# Designing a minibinder for a Halobacteriovorax LysM domain-containing protein

Target sequence: MRNRQESTKLNILKLLIVICITLPSFGDEIKSFLDVAKKHVGEYEVIKSNSRFCDSGTLAFLNSSKPKDGLRIGQTIFFGPFSKEKQIEKTSDGCKSTSRYKFENNKVTQFSEIIECPKKFKKLEAKSTQVLSFSDEQVSYHSVESKIKCIFKRKKGGN

Starting binder: DEEAIELAVKRYPGLDAKIANIVFNQFGEEIPELSDAPAKTPEELRKYVIKYLIKNGYLEPEEQ

All structures and binding effects described here come from computational prediction, not from laboratory measurement.

## Round 1: Y12V/I19Y

Could Y12V/I19Y cost the binder some of its grip? Yes, the predicted grip loosens drastically, and the starting binder remains the working design.

Binder loop residue Tyr12 lies against the target's Lys120, while Ile19, in helix 2, nestles among the target's Thr91, Cys95 and Ile114. The variant cannot be placed reliably. Tyrosine may be too bulky at 19, but either replacement could be responsible.

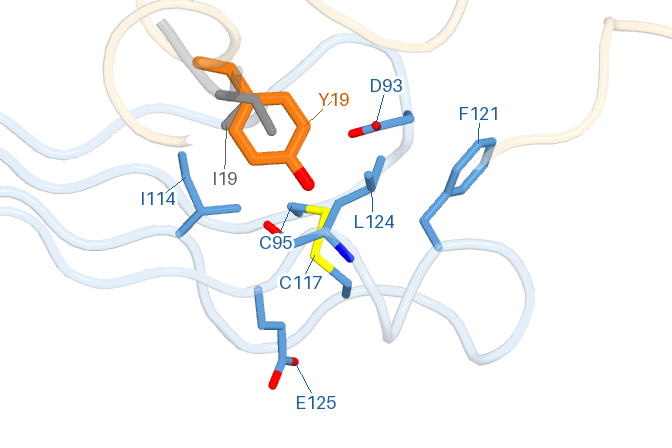
I19Y near target Cys95, Ile114 and Phe121, with the old side chain gray, the new one orange and target residues blue. Throughout, dashed lines are the polar contacts of just the one model drawn; some don't hold up in repeat predictions, and the text doesn't count them.

## Round 2: G28A/E29N

Weaker or stronger: the binder with G28A/E29N? Stronger, by prediction, and this becomes the working design.

In helix 2, Asn29 gives up glutamate's salt bridge to the target's Lys147 and rests against its Ser146 and Ile148. Ala28 only brushes those two, though alanine generally steadies a helix better than glycine. The binder's Asn25 also gains a backbone hydrogen bond to target Ser143. The replacements' contributions cannot be separated.

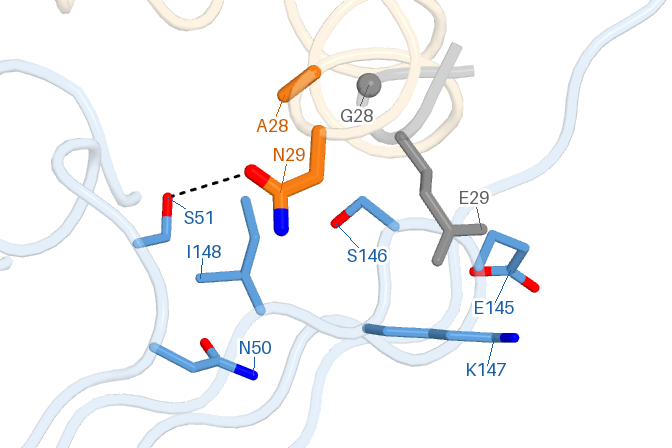
G28A/E29N beside target Ser146, Lys147 and Ile148.

## Round 3: Q26H

Evaluate Q26H: better binder, worse binder, or equivalent? About equivalent in the prediction, so Gln26 stays.

At this helix 2 position, both side chains touch the target's Ala126 and hydrogen-bond to its Lys127 backbone. Histidine trades contact with target Glu145 for contact with Lys127, apparently an even exchange.

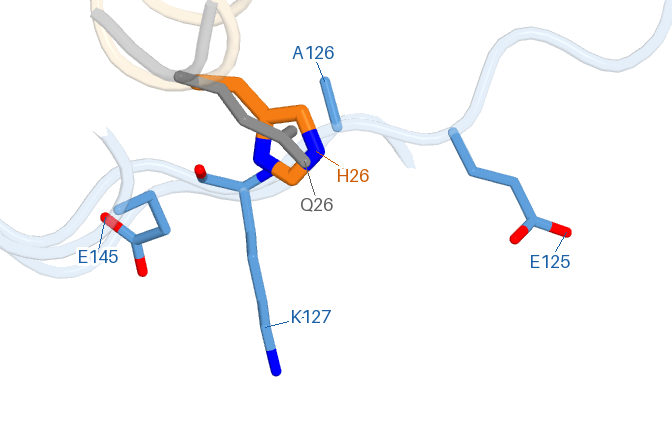
Q26H with target Ala126, Lys127 and Glu145.

## Round 4: K18E/A39S

Does K18E/A39S improve binding? No, it is a predicted regression and is dropped.

Lys18, in helix 2, forms a salt bridge with the target's Glu89. Glutamate puts like charges together, which probably outweighs its new hydrogen bond to target Ser97. Ser39 adds a loop contact with target Asp55, of unknown individual effect.

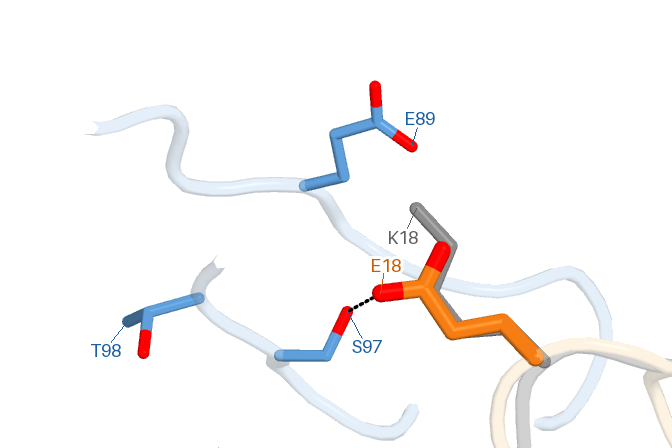
K18E near target Glu89 and Ser97.

## Round 5: L15K/F24Y

Could L15K/F24Y weaken the binder's hold? Yes, the modelled hold weakens severely, and the pair is discarded.

The binder's loop residue Leu15 meets target Phe121, and its helical Phe24 meets target Phe53. Adding a charge and a hydroxyl may spoil these hydrophobic contacts, but no dependable complex emerges to show how.

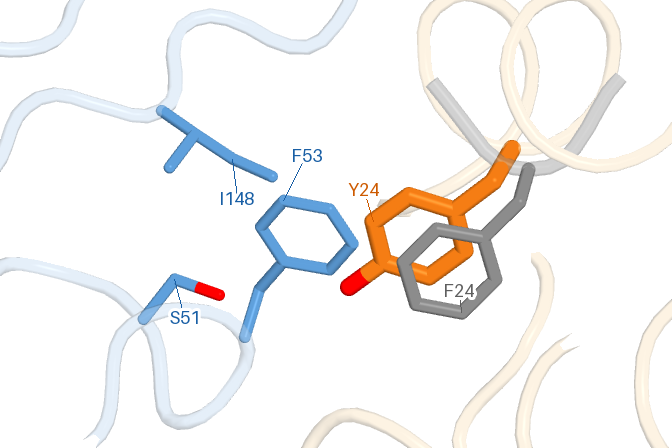
F24Y near target Phe53 and Ile148.

## Round 6: I22F/V23N

Weaker or stronger: the binder with I22F/V23N? Much weaker, as computed, so neither is kept.

From helix 2, Ile22 fits against the target's Ser112, Ile114, Ala126 and Lys127, and Val23 against its Leu124. The variant's placement is uncertain. Phenylalanine may crowd the strands, while polar asparagine is a poor partner for leucine.

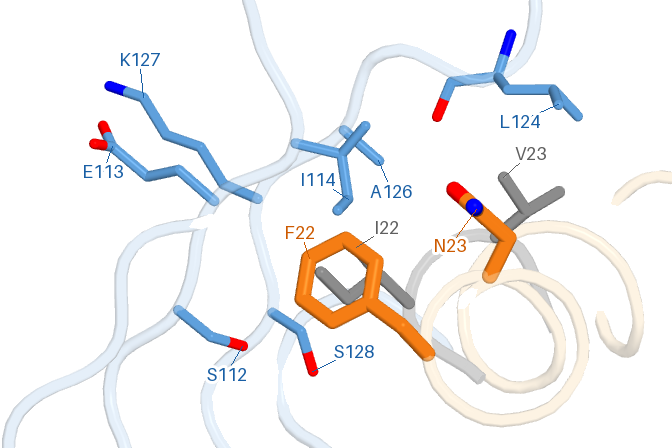
I22F/V23N facing target Ile114, Leu124 and Ala126.

## Round 7: Y12K/G57I

Evaluate Y12K/G57I: better, worse, or equivalent? A far worse binder is predicted, and the working design stands.

The binder's loop residues Tyr12 and Gly57 only graze the target's Lys120 and Lys122, respectively, and the variant has no trustworthy binding arrangement. Such faint contacts do not explain the loss. The binder's own fold may suffer, since glycine permits turns that isoleucine resists.

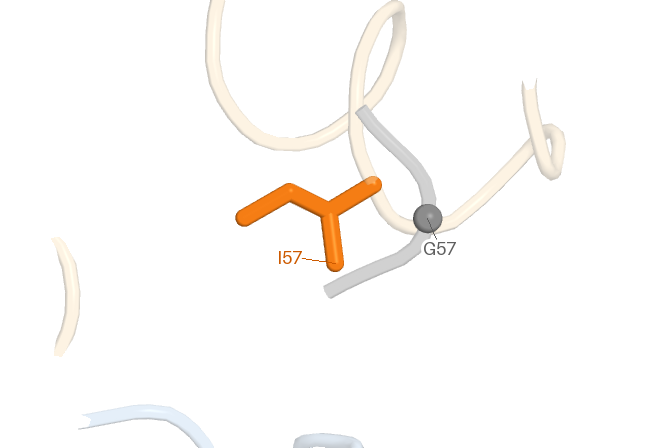
G57I laid onto the earlier design's pose, with no target residue close enough to draw.

## Round 8: P42A

Does P42A represent an improvement? No, predicted binding is neither better nor worse, and Pro42 stays.

Pro42, in helix 3, leans on the target's Gln75, whereas alanine just skims Gln75 and Thr76. This contact seems to contribute little.

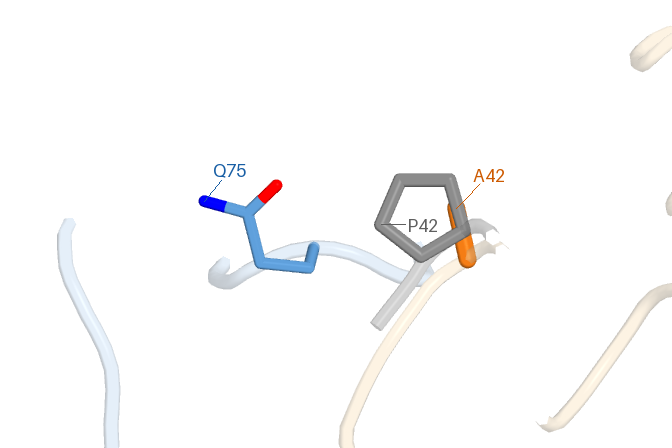
P42A beside target Gln75.

## Round 9: N21Q/L59D

Could N21Q/L59D cost the binder some grip? Yes, the computed grip loosens, and both are set aside.

In helix 2, the longer Gln21 reaches hydrogen bonds with the target's Gln130 and Phe78 backbone. However, Asp59 largely abandons leucine's loop contacts with target Lys120 and Phe121, and neighboring binder Glu60 loses its salt bridge to target Lys122. These losses plausibly outweigh the gains.

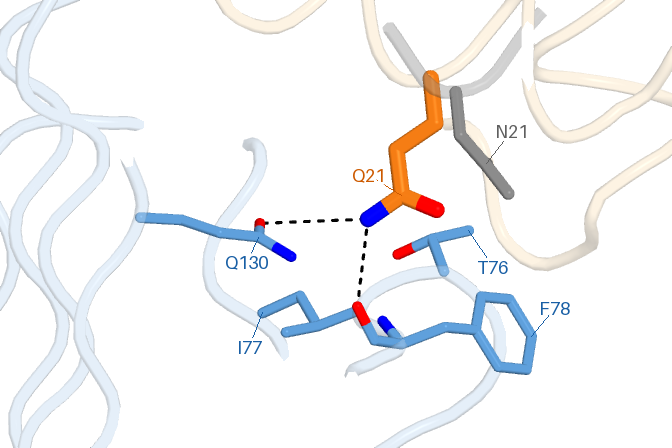
N21Q near target Phe78 and Gln130.

## Round 10: L15I/E63P

Weaker or stronger: the binder with L15I/E63P? Stronger in the prediction, making this the working design.

Ile15 preserves leucine's hydrophobic contact with target Phe121, and the binder's Ile19 now also reaches target Asp93 and Phe121. Position 63, in the tail, has no lasting target contact before or after. A subtly better fit or a stiffer tail could account for the gain.

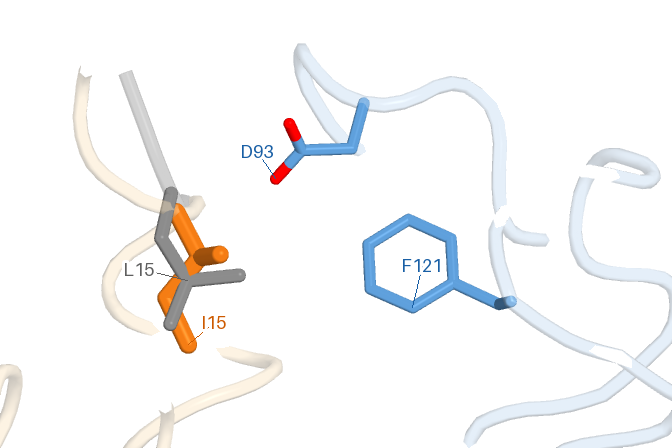
L15I with target Asp93 and Phe121.

## Round 11: P38Y/Y58W

Evaluate P38Y/Y58W: better, worse, or equivalent? Worse, as modelled, so the pair is not adopted.

Both loop positions keep their target partners, Arg52 for 38 and Leu124 for 58. Tyr38 adds a hydrogen bond to target Asp55, and Trp58 a backbone one to target Lys122. Yet the binder's Ile19 loses its newest contacts. The explanation is unclear, though losing proline's rigidity may matter.

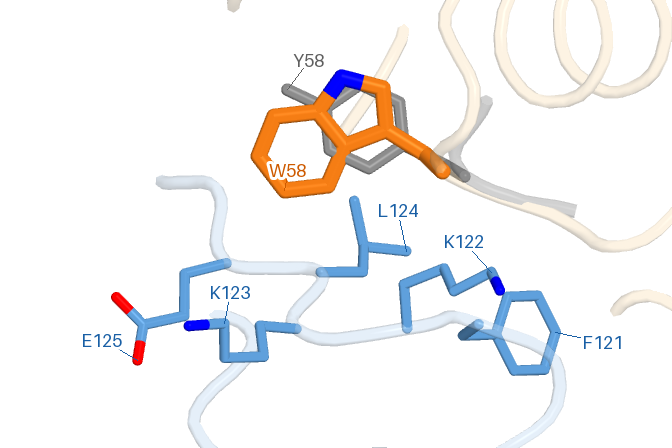
Y58W beside target Lys122 and Leu124.

## Round 12: A39P

Does A39P improve binding? Yes, an improvement is predicted, and Pro39 joins the working design.

Ala39 hardly reaches the target's Thr76, whereas proline settles against its Phe53. Proline rings pair well with aromatic rings, and the restricted backbone may also steady this binder loop.

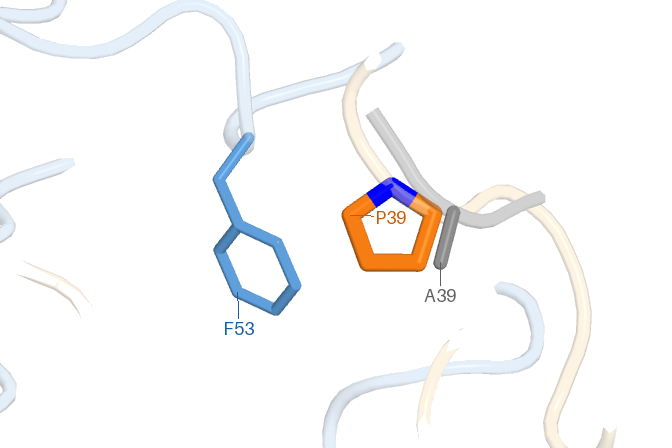
A39P beside target Phe53.

## Round 13: N21R/Q26H

Could N21R/Q26H loosen the binder's hold? Yes, the predicted hold slackens, and the working design is unchanged.

Arg21 lies along target Phe78, which asparagine scarcely meets. His26 keeps the hydrogen bond to target Lys127 but loses touch with Glu145. The binder's Ile19 and Asn25 also shed contacts. Since Q26H alone was neutral earlier, arginine is the likelier cause.

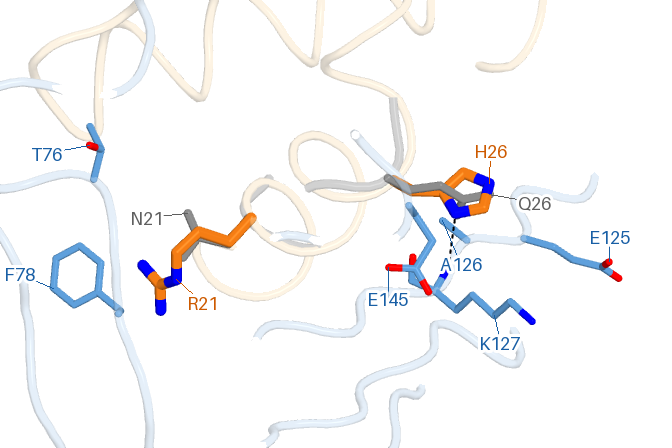
N21R/Q26H near target Phe78, Ala126, Lys127 and Glu145.

## Round 14: Q26H/P32I

Weaker or stronger: the binder with Q26H/P32I? Stronger, as computed, and both enter the working design.

Here His26 retains all of glutamine's contacts. Ile32, in helix 2, lightly meets the target's Ser51, Arg52 and Phe53, where proline had no steady contact. Nearby, binder Asp36 gains a salt bridge to target Arg52, and binder Pro38 reaches Phe53. Replacing proline may let this segment settle closer, although P32I is not tested alone.

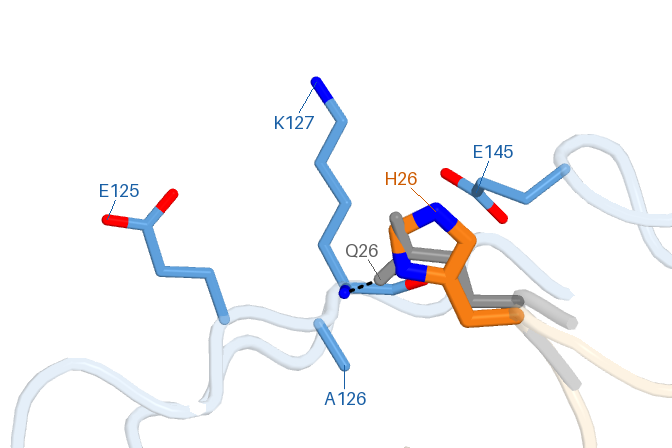
Q26H alongside target Ala126, Lys127 and Glu145.

## Round 15: I19A/E60P

Evaluate I19A/E60P: better, worse, or equivalent? Far worse by prediction, and both are rejected.

Small Ala19 loses the target's Thr91 and Cys95 and only grazes Ile114, probably leaving a gap. Pro60 forfeits the loop's salt bridge with target Lys122. Either loss could matter.

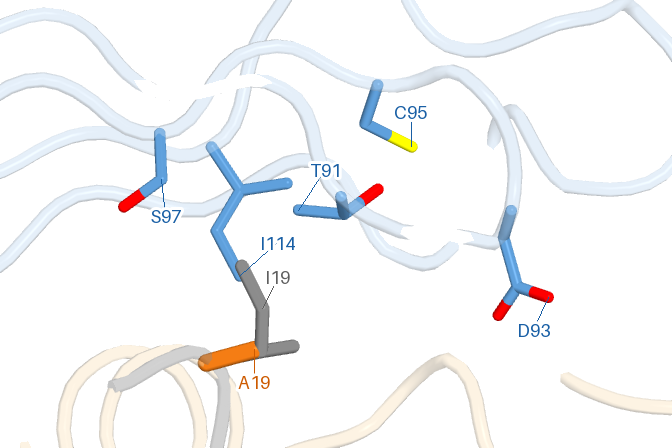
I19A facing target Thr91, Cys95 and Ile114.

## Round 16: N25I/H26W

Does N25I/H26W represent an improvement? No, the modelled binding regresses, so Asn25 and His26 remain.

Ile25 adds contact with target Phe53 but cannot make asparagine's hydrogen bonds to target Ser128 and Gln130. Trp26 keeps histidine's neighbors but loses the hydrogen bond to the target's Lys127 backbone. This part of helix 2 appears to need polar partnerships more than bulk.

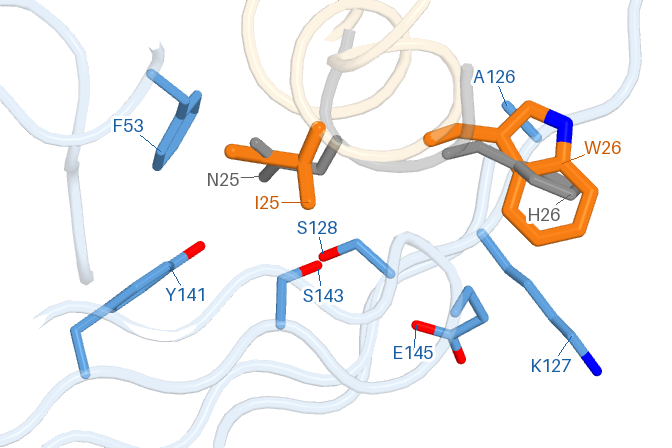
N25I/H26W near target Phe53, Lys127, Ser128 and Glu145.

## Round 17: D16S

Could D16S cost the binder some grip? No, the predicted grip stays about as before, and Asp16 is retained.

In its loop, Asp16 hydrogen-bonds to the target's Ser92 and Asp93. Serine bonds to Thr91 and Asp93 instead, suggesting that hydrogen bonding matters here more than charge.

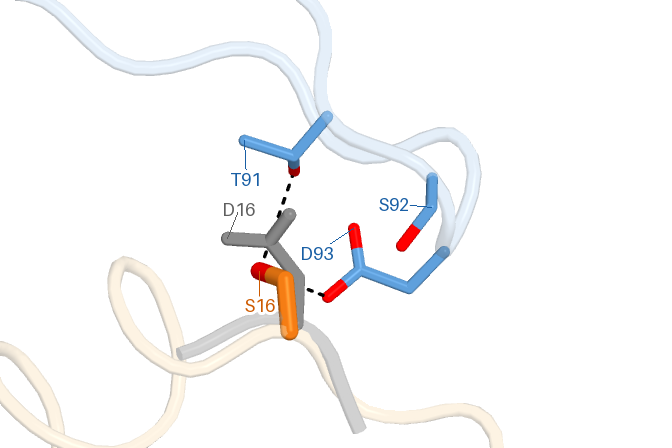
D16S beside target Thr91, Ser92 and Asp93.

## Round 18: Y12R/I19T

Weaker or stronger: the binder with Y12R/I19T? Much weaker in the prediction, so neither is carried forward.

Arg12 exchanges tyrosine's faint contact with target Lys120 for faint ones with Asp93 and Phe121. Smaller, more polar Thr19 keeps target Ile114 but loses Thr91 and Cys95, and the binder's Asp16 and Val23 lose contacts too. Underfilling at 19 is plausible, though every variant at 12 also fares badly.

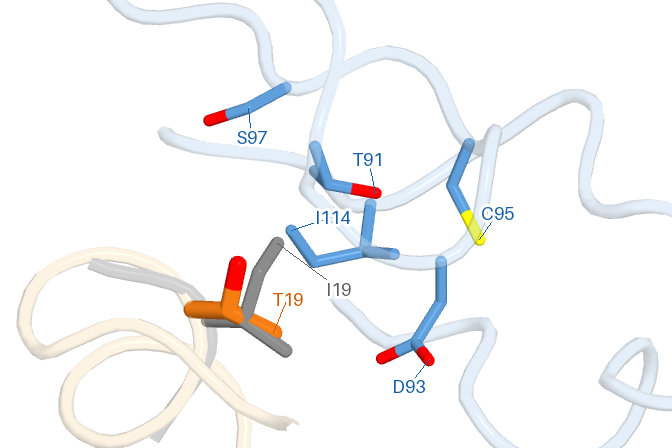
I19T facing target Thr91, Cys95 and Ile114.

## The resulting design

The best design comes from round 14 and carries L15I/Q26H/G28A/E29N/P32I/A39P/E63P. Its interface is modelled with confidence, and it is predicted to bind far better than the starting binder.

Final binder: DEEAIELAVKRYPGIDAKIANIVFNHFANEIIELSDAPPKTPEELRKYVIKYLIKNGYLEPEPQ

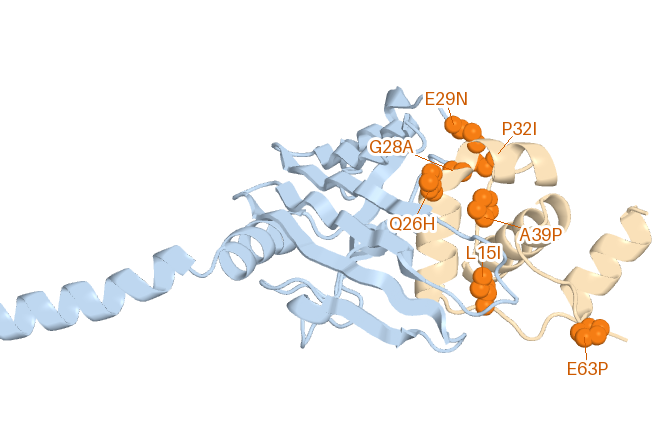
The final complex, with the target pale blue, the binder pale orange and side chains that differ from the start as orange spheres.

## What this target wants

The predictions favor medium-sized hydrophobic side chains along helix 2 and the loop before it: binder Ile15, Ile19, Ile22 and Val23, against target Phe121, Cys95, Ile114 and Leu124. Binder Leu53, Tyr58 and Leu59 extend this surface, while Phe24, Pro38 and Pro39 cover target Phe53.

They also favor hydrogen-bonding side chains at binder positions 16 (aspartate or serine), 25 (asparagine) and 26 (glutamine or histidine). Binder Lys18 complements target Glu89, and binder Asp36, Lys40 and Glu60 pair with target Arg52, Asp55 and Lys122. The salt bridge at binder position 29 appears dispensable.

Most evidence comes from paired replacements, so the cautions are tentative. The predictions disfavor resizing Ile19 or Ile22, making the hydrophobic contacts polar, placing a negative charge at 18, stripping hydrogen bonds from 25 and 26, and replacing Tyr12 despite its slight contact with the target.